# Tuning a two-helix minibinder against a Spo0A homolog

The binder covers a surface made mostly of strands and loops, where aromatic and other nonpolar side chains lie among charged ones. This surface belongs to a stage 0 sporulation protein A homolog from Oscillospiraceae, and the 68-residue binder meets it with two helices.

Target sequence: MYRIAICDDEKIFNESAQVLLENIALKNGIDISVESYLNADILLNDLENGNKYFDLVLFDIIIGNKNGINIACKIKQNFTDIKFIFMTSYSEYAIDGYEAEPSGFLIKPLNEAKLKRAFLRAFQNYKSQSLIIKENGKSHSINLKSILYVEIYGKTLTFHLKDNKILELTKTLSEIIKLLPKDDFIQCHRSFLVALNEIESITRYQILLSGGMKIPVSKLRYTDVQKALIESAAEKNI

Starting binder: QSIEEKVLDKFLDALTALFDIDELIEKAIKKNGGAKKELEKVKKKVEKASDKVIDAFQKFRRAMRKAQ

Folding the sequences together gives this model.
Amino acid sequence: MYRIAICDDEKIFNESAQVLLENIALKNGIDISVESYLNADILLNDLENGNKYFDLVLFDIIIGNKNGINIACKIKQNFTDIKFIFMTSYSEYAIDGYEAEPSGFLIKPLNEAKLKRAFLRAFQNYKSQSLIIKENGKSHSINLKSILYVEIYGKTLTFHLKDNKILELTKTLSEIIKLLPKDDFIQCHRSFLVALNEIESITRYQILLSGGMKIPVSKLRYTDVQKALIESAAEKNI
Amino acid sequence: QSIEEKVLDKFLDALTALFDIDELIEKAIKKNGGAKKELEKVKKKVEKASDKVIDAFQKFRRAMRKAQ
């Protein structure tokens, strides 16, 4: 279930935005929940107390005073996996990317086609973000964008994640490769699988990753990794 | 730069050197077809050395992770 909050001090606006989102989700076969907030402090409180969780927040930045913008920045800093779409009544307002860095902007009154596009883009990102792995009756949820690389040593498969986090499983690389998006990951060595988006550079038989980590590339796979990087860069430019 | 990072960099430098040796041997095979069988035997030994360097690299990183 994709969890959405709408934060706007106008109740009628929140109700109409909720109907639009529900209609878009129904037409696209997306299971959503929507909660409305008239006050950004209440939203922040529910998040900080662990009472609520949201994947996406539609946030009215203009009707909120300066405190409302500060609350959005605070939420984004403390809950980095929550995505924001900002709404404003004034097209000339620019949001400093430093303050909030929203995933999108919409102009009020909401246009259904523009809301649909922003919502579906956010949902596609959410759907593509998680890998679910079952092991010994347990389910592990791994954010795909957090994966730097995966390695196998003996029977232990290790996910190396952002912020120096790891997850160790008893799985083979072959099992994991089948579960990962094929355009986003490549095996660079018989014992290593790497996220293409995390490669800063490839030199002779070495990959430099985001954050300064280095991993080896086999001679046999070196050209294939170079080709995959070129193709990945070309696709992003389109 | 930490001692751990220095050791890891040296493992990777050694691996790069072994791959350079392997590439030069391939060039030598192309220029000296009569020595192909013997040079391929040397190439296999270089490949085995590369495998051991990777194993040592992974063992070192796992050992340092456990010490944290």

All complexes here are computed models, and all binding outcomes are predictions drawn from them, not measurements. Each candidate is compared with the reference, the best design so far.

## Valine in place of Phe19

Problem: Phe19, in the binder's first helix, rests against the target's Tyr205 and Ser218. What does a smaller, branched side chain do here?

Solution: The candidate scores above the starting design and becomes the reference. Val19 keeps Tyr205 and trades Ser218 for Lys219, while the binder's Asp13 gains a hydrogen bond to the target's Gln206. Less bulk may let the helix settle better.

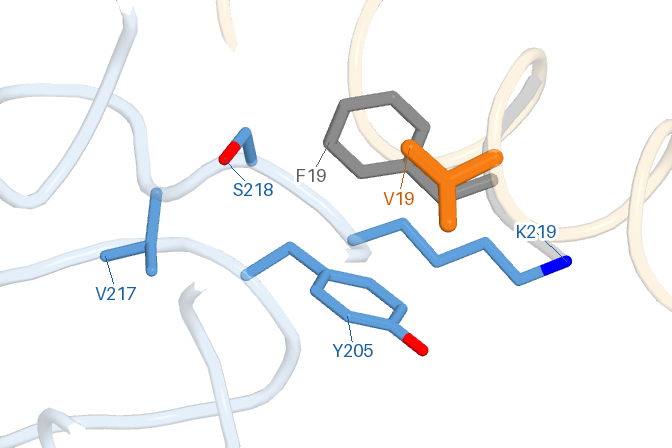
Valine in place of Phe19 near the target's Tyr205, Ser218 and Lys219, with the old side chain gray, the new one orange and target residues blue. Here and below, any dashes link polar atoms that lie close in one sampled model; only those that persist from model to model count as bonds in the text.

## Serine in place of Gln58

Problem: Gln58, in the second helix, hydrogen-bonds to the target's Glu151 and Ile152 backbone and packs against Tyr153 and Phe192. Can a shorter polar residue serve?

Solution: Predicted affinity falls sharply, and the model cannot place the binder reliably. Serine probably lacks the reach for glutamine's bonds and the bulk for its packing.

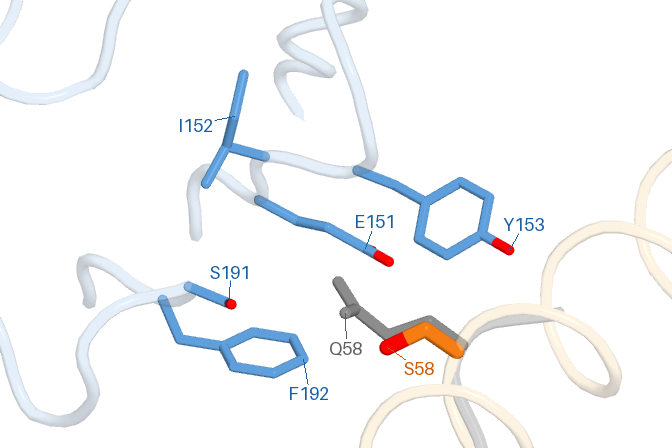
Serine in place of Gln58, overlaid on the reference pose near the target's Glu151, Ile152 and Tyr153.

## Serine in place of Arg61

Problem: In the reference, Arg61 of the second helix packs against and hydrogen-bonds to the target's Tyr149, and forms a salt bridge with Glu151. How does shortening it affect the design?

Solution: The change is computed to be favorable and is carried forward. Ser61 has no lasting contact with the target, and the binder's Phe57 loses touch with the target's Pro216, so the contacts do not explain the gain.

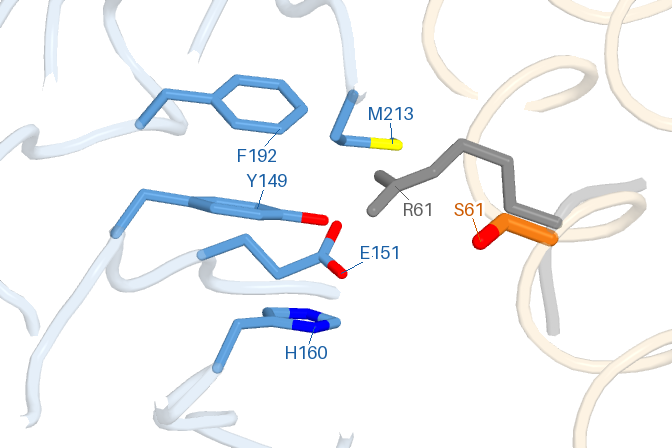
Serine in place of Arg61, with the target's Tyr149, Glu151 and His160.

## Arginine in place of Glu26

Problem: Glu26, in the first helix, forms a salt bridge with the target's Lys219. What follows from reversing its charge?

Solution: This candidate scores far below the reference. Arg26 sits close to Lys219, and the like charges probably repel. The binder's Glu23 now pairs with that lysine, giving up its bonds to the target's Arg204 and Tyr205.

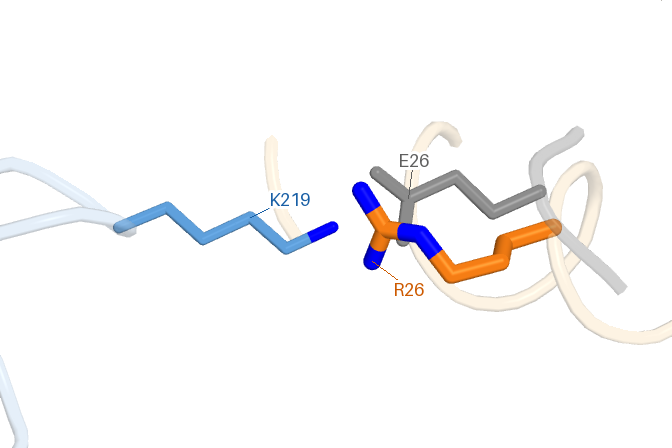
Arginine in place of Glu26 beside the target's Lys219.

## Glutamate in place of Gln58

Problem: The binder's Gln58 bonds to the target's Glu151 and Ile152 backbone. Can an acid of nearly the same shape stand in?

Solution: Predicted affinity is much lower, and no dependable pose emerges. Charged glutamate cannot donate hydrogen bonds as the amide does, and it would likely repel Glu151.

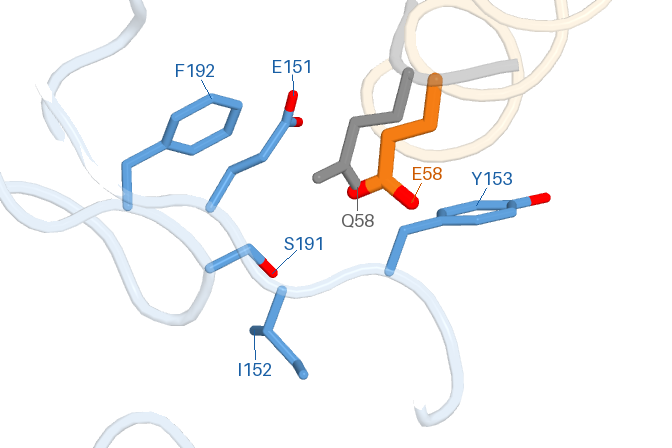
Glutamate in place of Gln58, overlaid on the reference pose near the target's Glu151 and Ile152.

## Threonine in place of Asp13

Problem: Asp13, in the first helix, hydrogen-bonds to the target's Gln206. Can a hydroxyl do the carboxylate's job?

Solution: The change is computed to be unfavorable. Thr13 only grazes Gln206, and the missing bond probably outweighs the renewed packing of the binder's Phe57 against the target's Pro216.

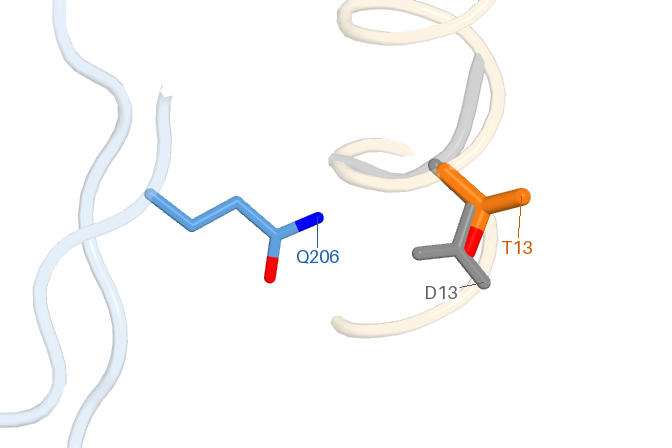
Threonine in place of Asp13 beside the target's Gln206.

## Tyrosine in place of Gln58

Problem: Besides making hydrogen bonds, the binder's Gln58 lies against the target's Tyr153 and Phe192. Does an aromatic residue suit these neighbors?

Solution: Predicted affinity falls steeply, and the binder's position becomes uncertain. The rigid ring may be too large for the site and unable to reproduce the amide's bonds.

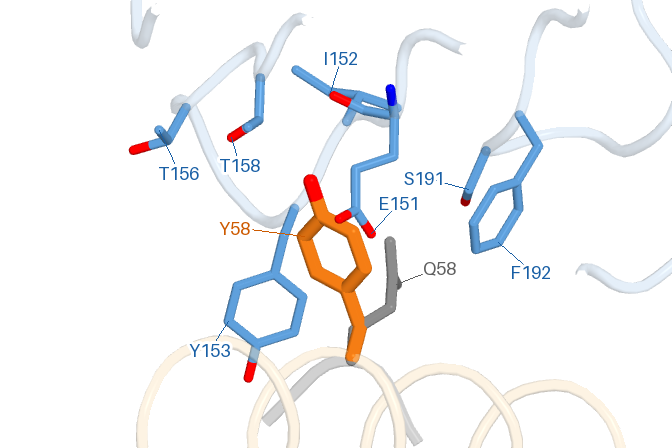
Tyrosine in place of Gln58, overlaid on the reference pose near the target's Glu151, Tyr153 and Phe192.

## Glutamine in place of Glu23

Problem: Glu23, in the first helix, forms a salt bridge with the target's Arg204, hydrogen-bonds to Tyr205 and packs against Lys219. What happens if its shape stays but its charge goes?

Solution: The candidate scores far below the reference. Gln23 keeps the Tyr205 and Lys219 contacts but loses the salt bridge, which suggests that negative charge matters on this basic patch.

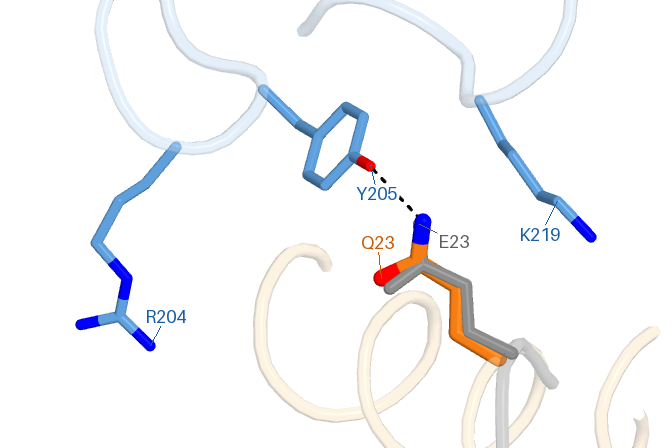
Glutamine in place of Glu23, with the target's Arg204, Tyr205 and Lys219.

## Lysine in place of Leu12

Problem: Leu12, in the first helix, nestles against the target's Gln206, Lys214, Ile215 and Pro216, and its backbone hydrogen-bonds to Gln206. How does a long, charged side chain fare?

Solution: The change is computed to be strongly unfavorable, leaving no trustworthy pose. Lysine would probably bring positive charge into a snug site next to Lys214.

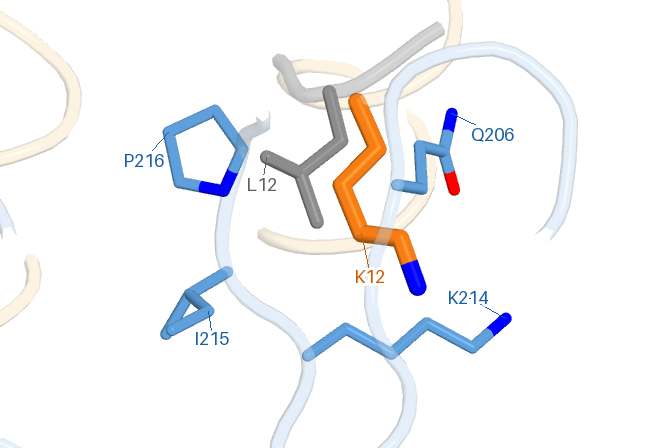
Lysine in place of Leu12, overlaid on the reference pose near the target's Gln206, Lys214 and Pro216.

## Alanine in place of Gln58

Problem: The binder's Gln58 reaches the target's Glu151, Ile152, Tyr153 and Phe192. Is a small, helix-favoring residue enough?

Solution: Predicted affinity is far lower, and the model finds no convincing placement. A methyl group presumably preserves little of the packing, and it offers no hydrogen bonds.

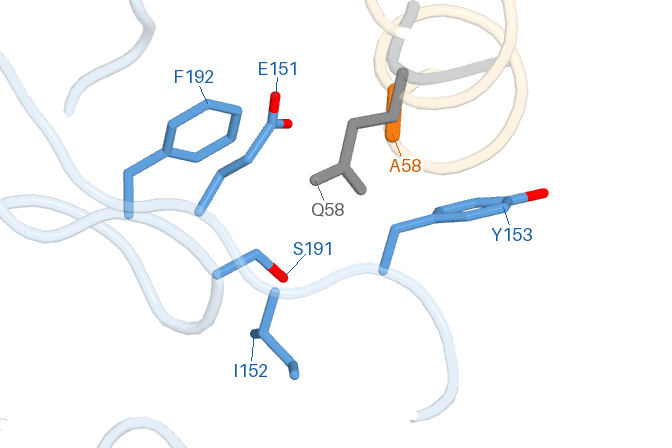
Alanine in place of Gln58, overlaid on the reference pose near the target's Glu151, Tyr153 and Phe192.

## Tyrosine in place of Leu15

Problem: Leu15, in the first helix, touches the target's Pro216. What does a larger, hydroxyl-bearing ring do here?

Solution: Predicted affinity rises markedly, and this candidate becomes the reference. Tyr15 packs against Pro216 and Val217 and hydrogen-bonds to the Val217 backbone, while the binder's Phe57 gains contact with the target's Met213. The ring likely fills spare room and carries its hydroxyl to a polar partner.

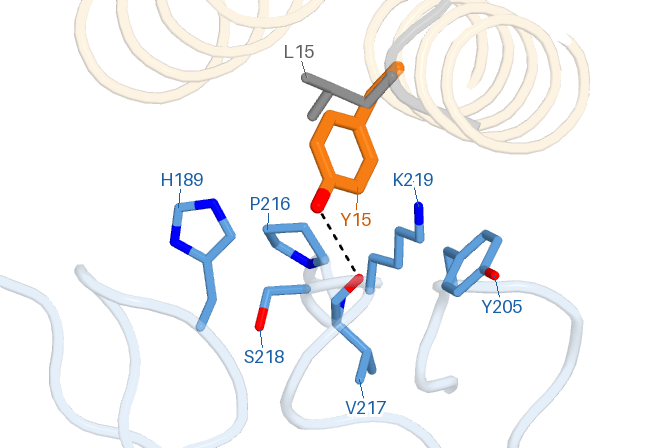
Tyrosine in place of Leu15, with the target's His189, Pro216 and Val217.

## Threonine in place of Tyr15

Problem: The binder's Tyr15 covers the target's Pro216 and Val217 and bonds to the latter's backbone. Can a hydroxyl on a short side chain do the same?

Solution: The candidate scores below the reference. Thr15 makes no persistent target contact, so the position appears to need reach.

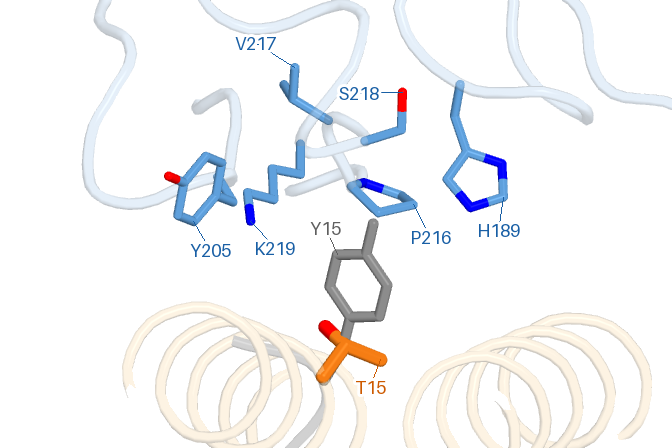
Threonine in place of Tyr15, with the target's Pro216 and Val217.

## Valine in place of Gln58

Problem: The binder's Gln58 combines bonds to the target's Glu151 and Ile152 with packing against Tyr153 and Phe192. What does a branched, nonpolar residue offer?

Solution: Predicted affinity is lower, though by less than with the other replacements here. Val58 keeps the aromatic contacts, perhaps softening the loss of the hydrogen bonds. The binder's Arg62 shifts from the target's Glu168 to Glu151, Thr156 and Thr158, while the binder's Asp55 and Arg65 lose their bonds to Tyr153 and Glu168, respectively.

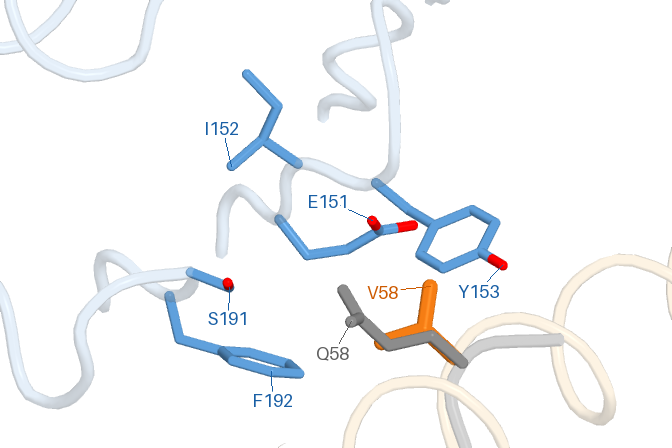
Valine in place of Gln58, with the target's Glu151, Tyr153 and Phe192.

## Tyrosine in place of Leu12

Problem: The binder's Leu12 fits against the target's Gln206 and the stretch from Lys214 to Pro216. Is there room for a ring?

Solution: The change is computed to be very unfavorable. Tyr12 keeps those neighbors and bonds to the backbones of Lys214 and Ile215, but the binder's residues 12 and 13 lose their bonds to Gln206, and its Thr16 lets go of the target's Arg204 backbone. The extra bulk may displace the helix.

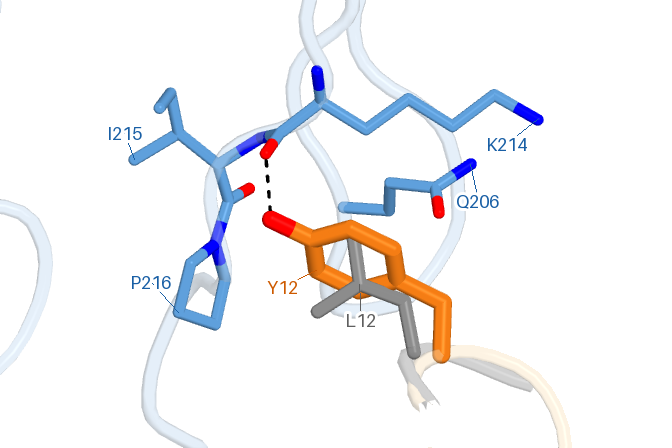
Tyrosine in place of Leu12, with the target's Gln206, Lys214, Ile215 and Pro216.

## Threonine in place of Leu12

Problem: The binder's Leu12 spans the target's Gln206, Lys214, Ile215 and Pro216. How does a smaller, partly polar residue compare?

Solution: Predicted affinity falls a long way. Thr12 bonds to the Lys214 backbone but no longer reaches Ile215 or Pro216, and the binder's Thr16 again loses its bond to the target's Arg204 backbone. Leucine's size and nonpolar shape both seem to matter.

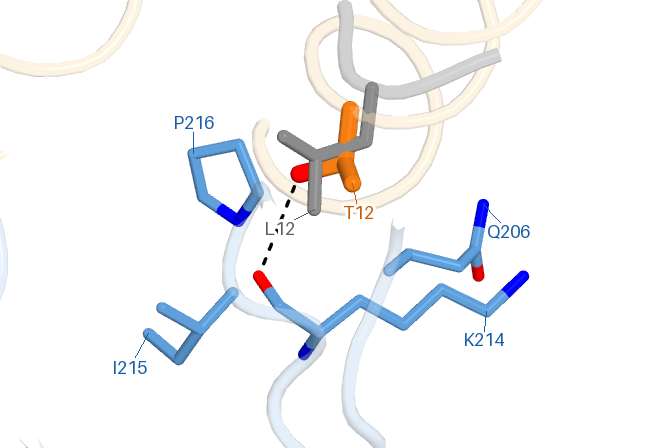
Threonine in place of Leu12, with the target's Gln206, Lys214, Ile215 and Pro216.

## What this target wants from a binder

The best design carries valine in place of Phe19, serine in place of Arg61 and tyrosine in place of Leu15. It scores far above the start, and its interface is modeled with confidence.

Final binder: QSIEEKVLDKFLDAYTALVDIDELIEKAIKKNGGAKKELEKVKKKVEKASDKVIDAFQKFSRAMRKAQ

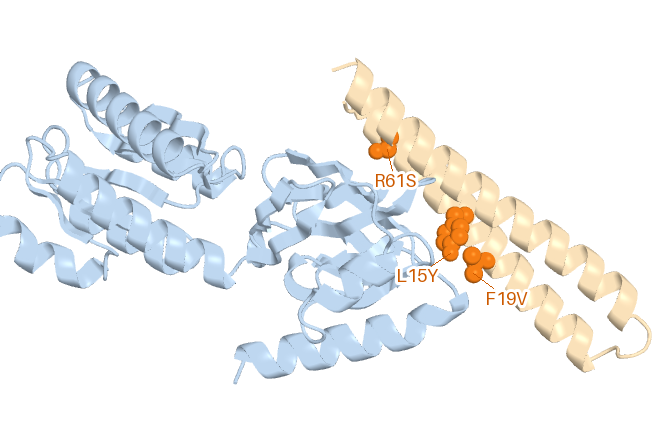
The whole final complex, with the target pale blue, the binder pale orange and the side chains that differ from the start as orange spheres.

On the binder's first helix, the predictions favor leucine at 12 and tyrosine at 15, both against the target's Pro216, and compact valine at 19. They also favor aspartate at 13 for the target's Gln206, and glutamates at 23 and 26 for its Arg204 and Lys219.

On the second helix, they favor glutamine at 58, which both hydrogen-bonds and packs, and serine over arginine at 61. The binder's Asp51, Arg62 and Arg65 form modeled salt bridges with the target's Arg190 and Glu168, but these positions are untested.

The predictions argue against removing or reversing the negative charges facing the target's basic patch, shortening binder residue 15, or replacing Leu12 or Gln58, where larger, smaller and charged substitutes all lower predicted affinity.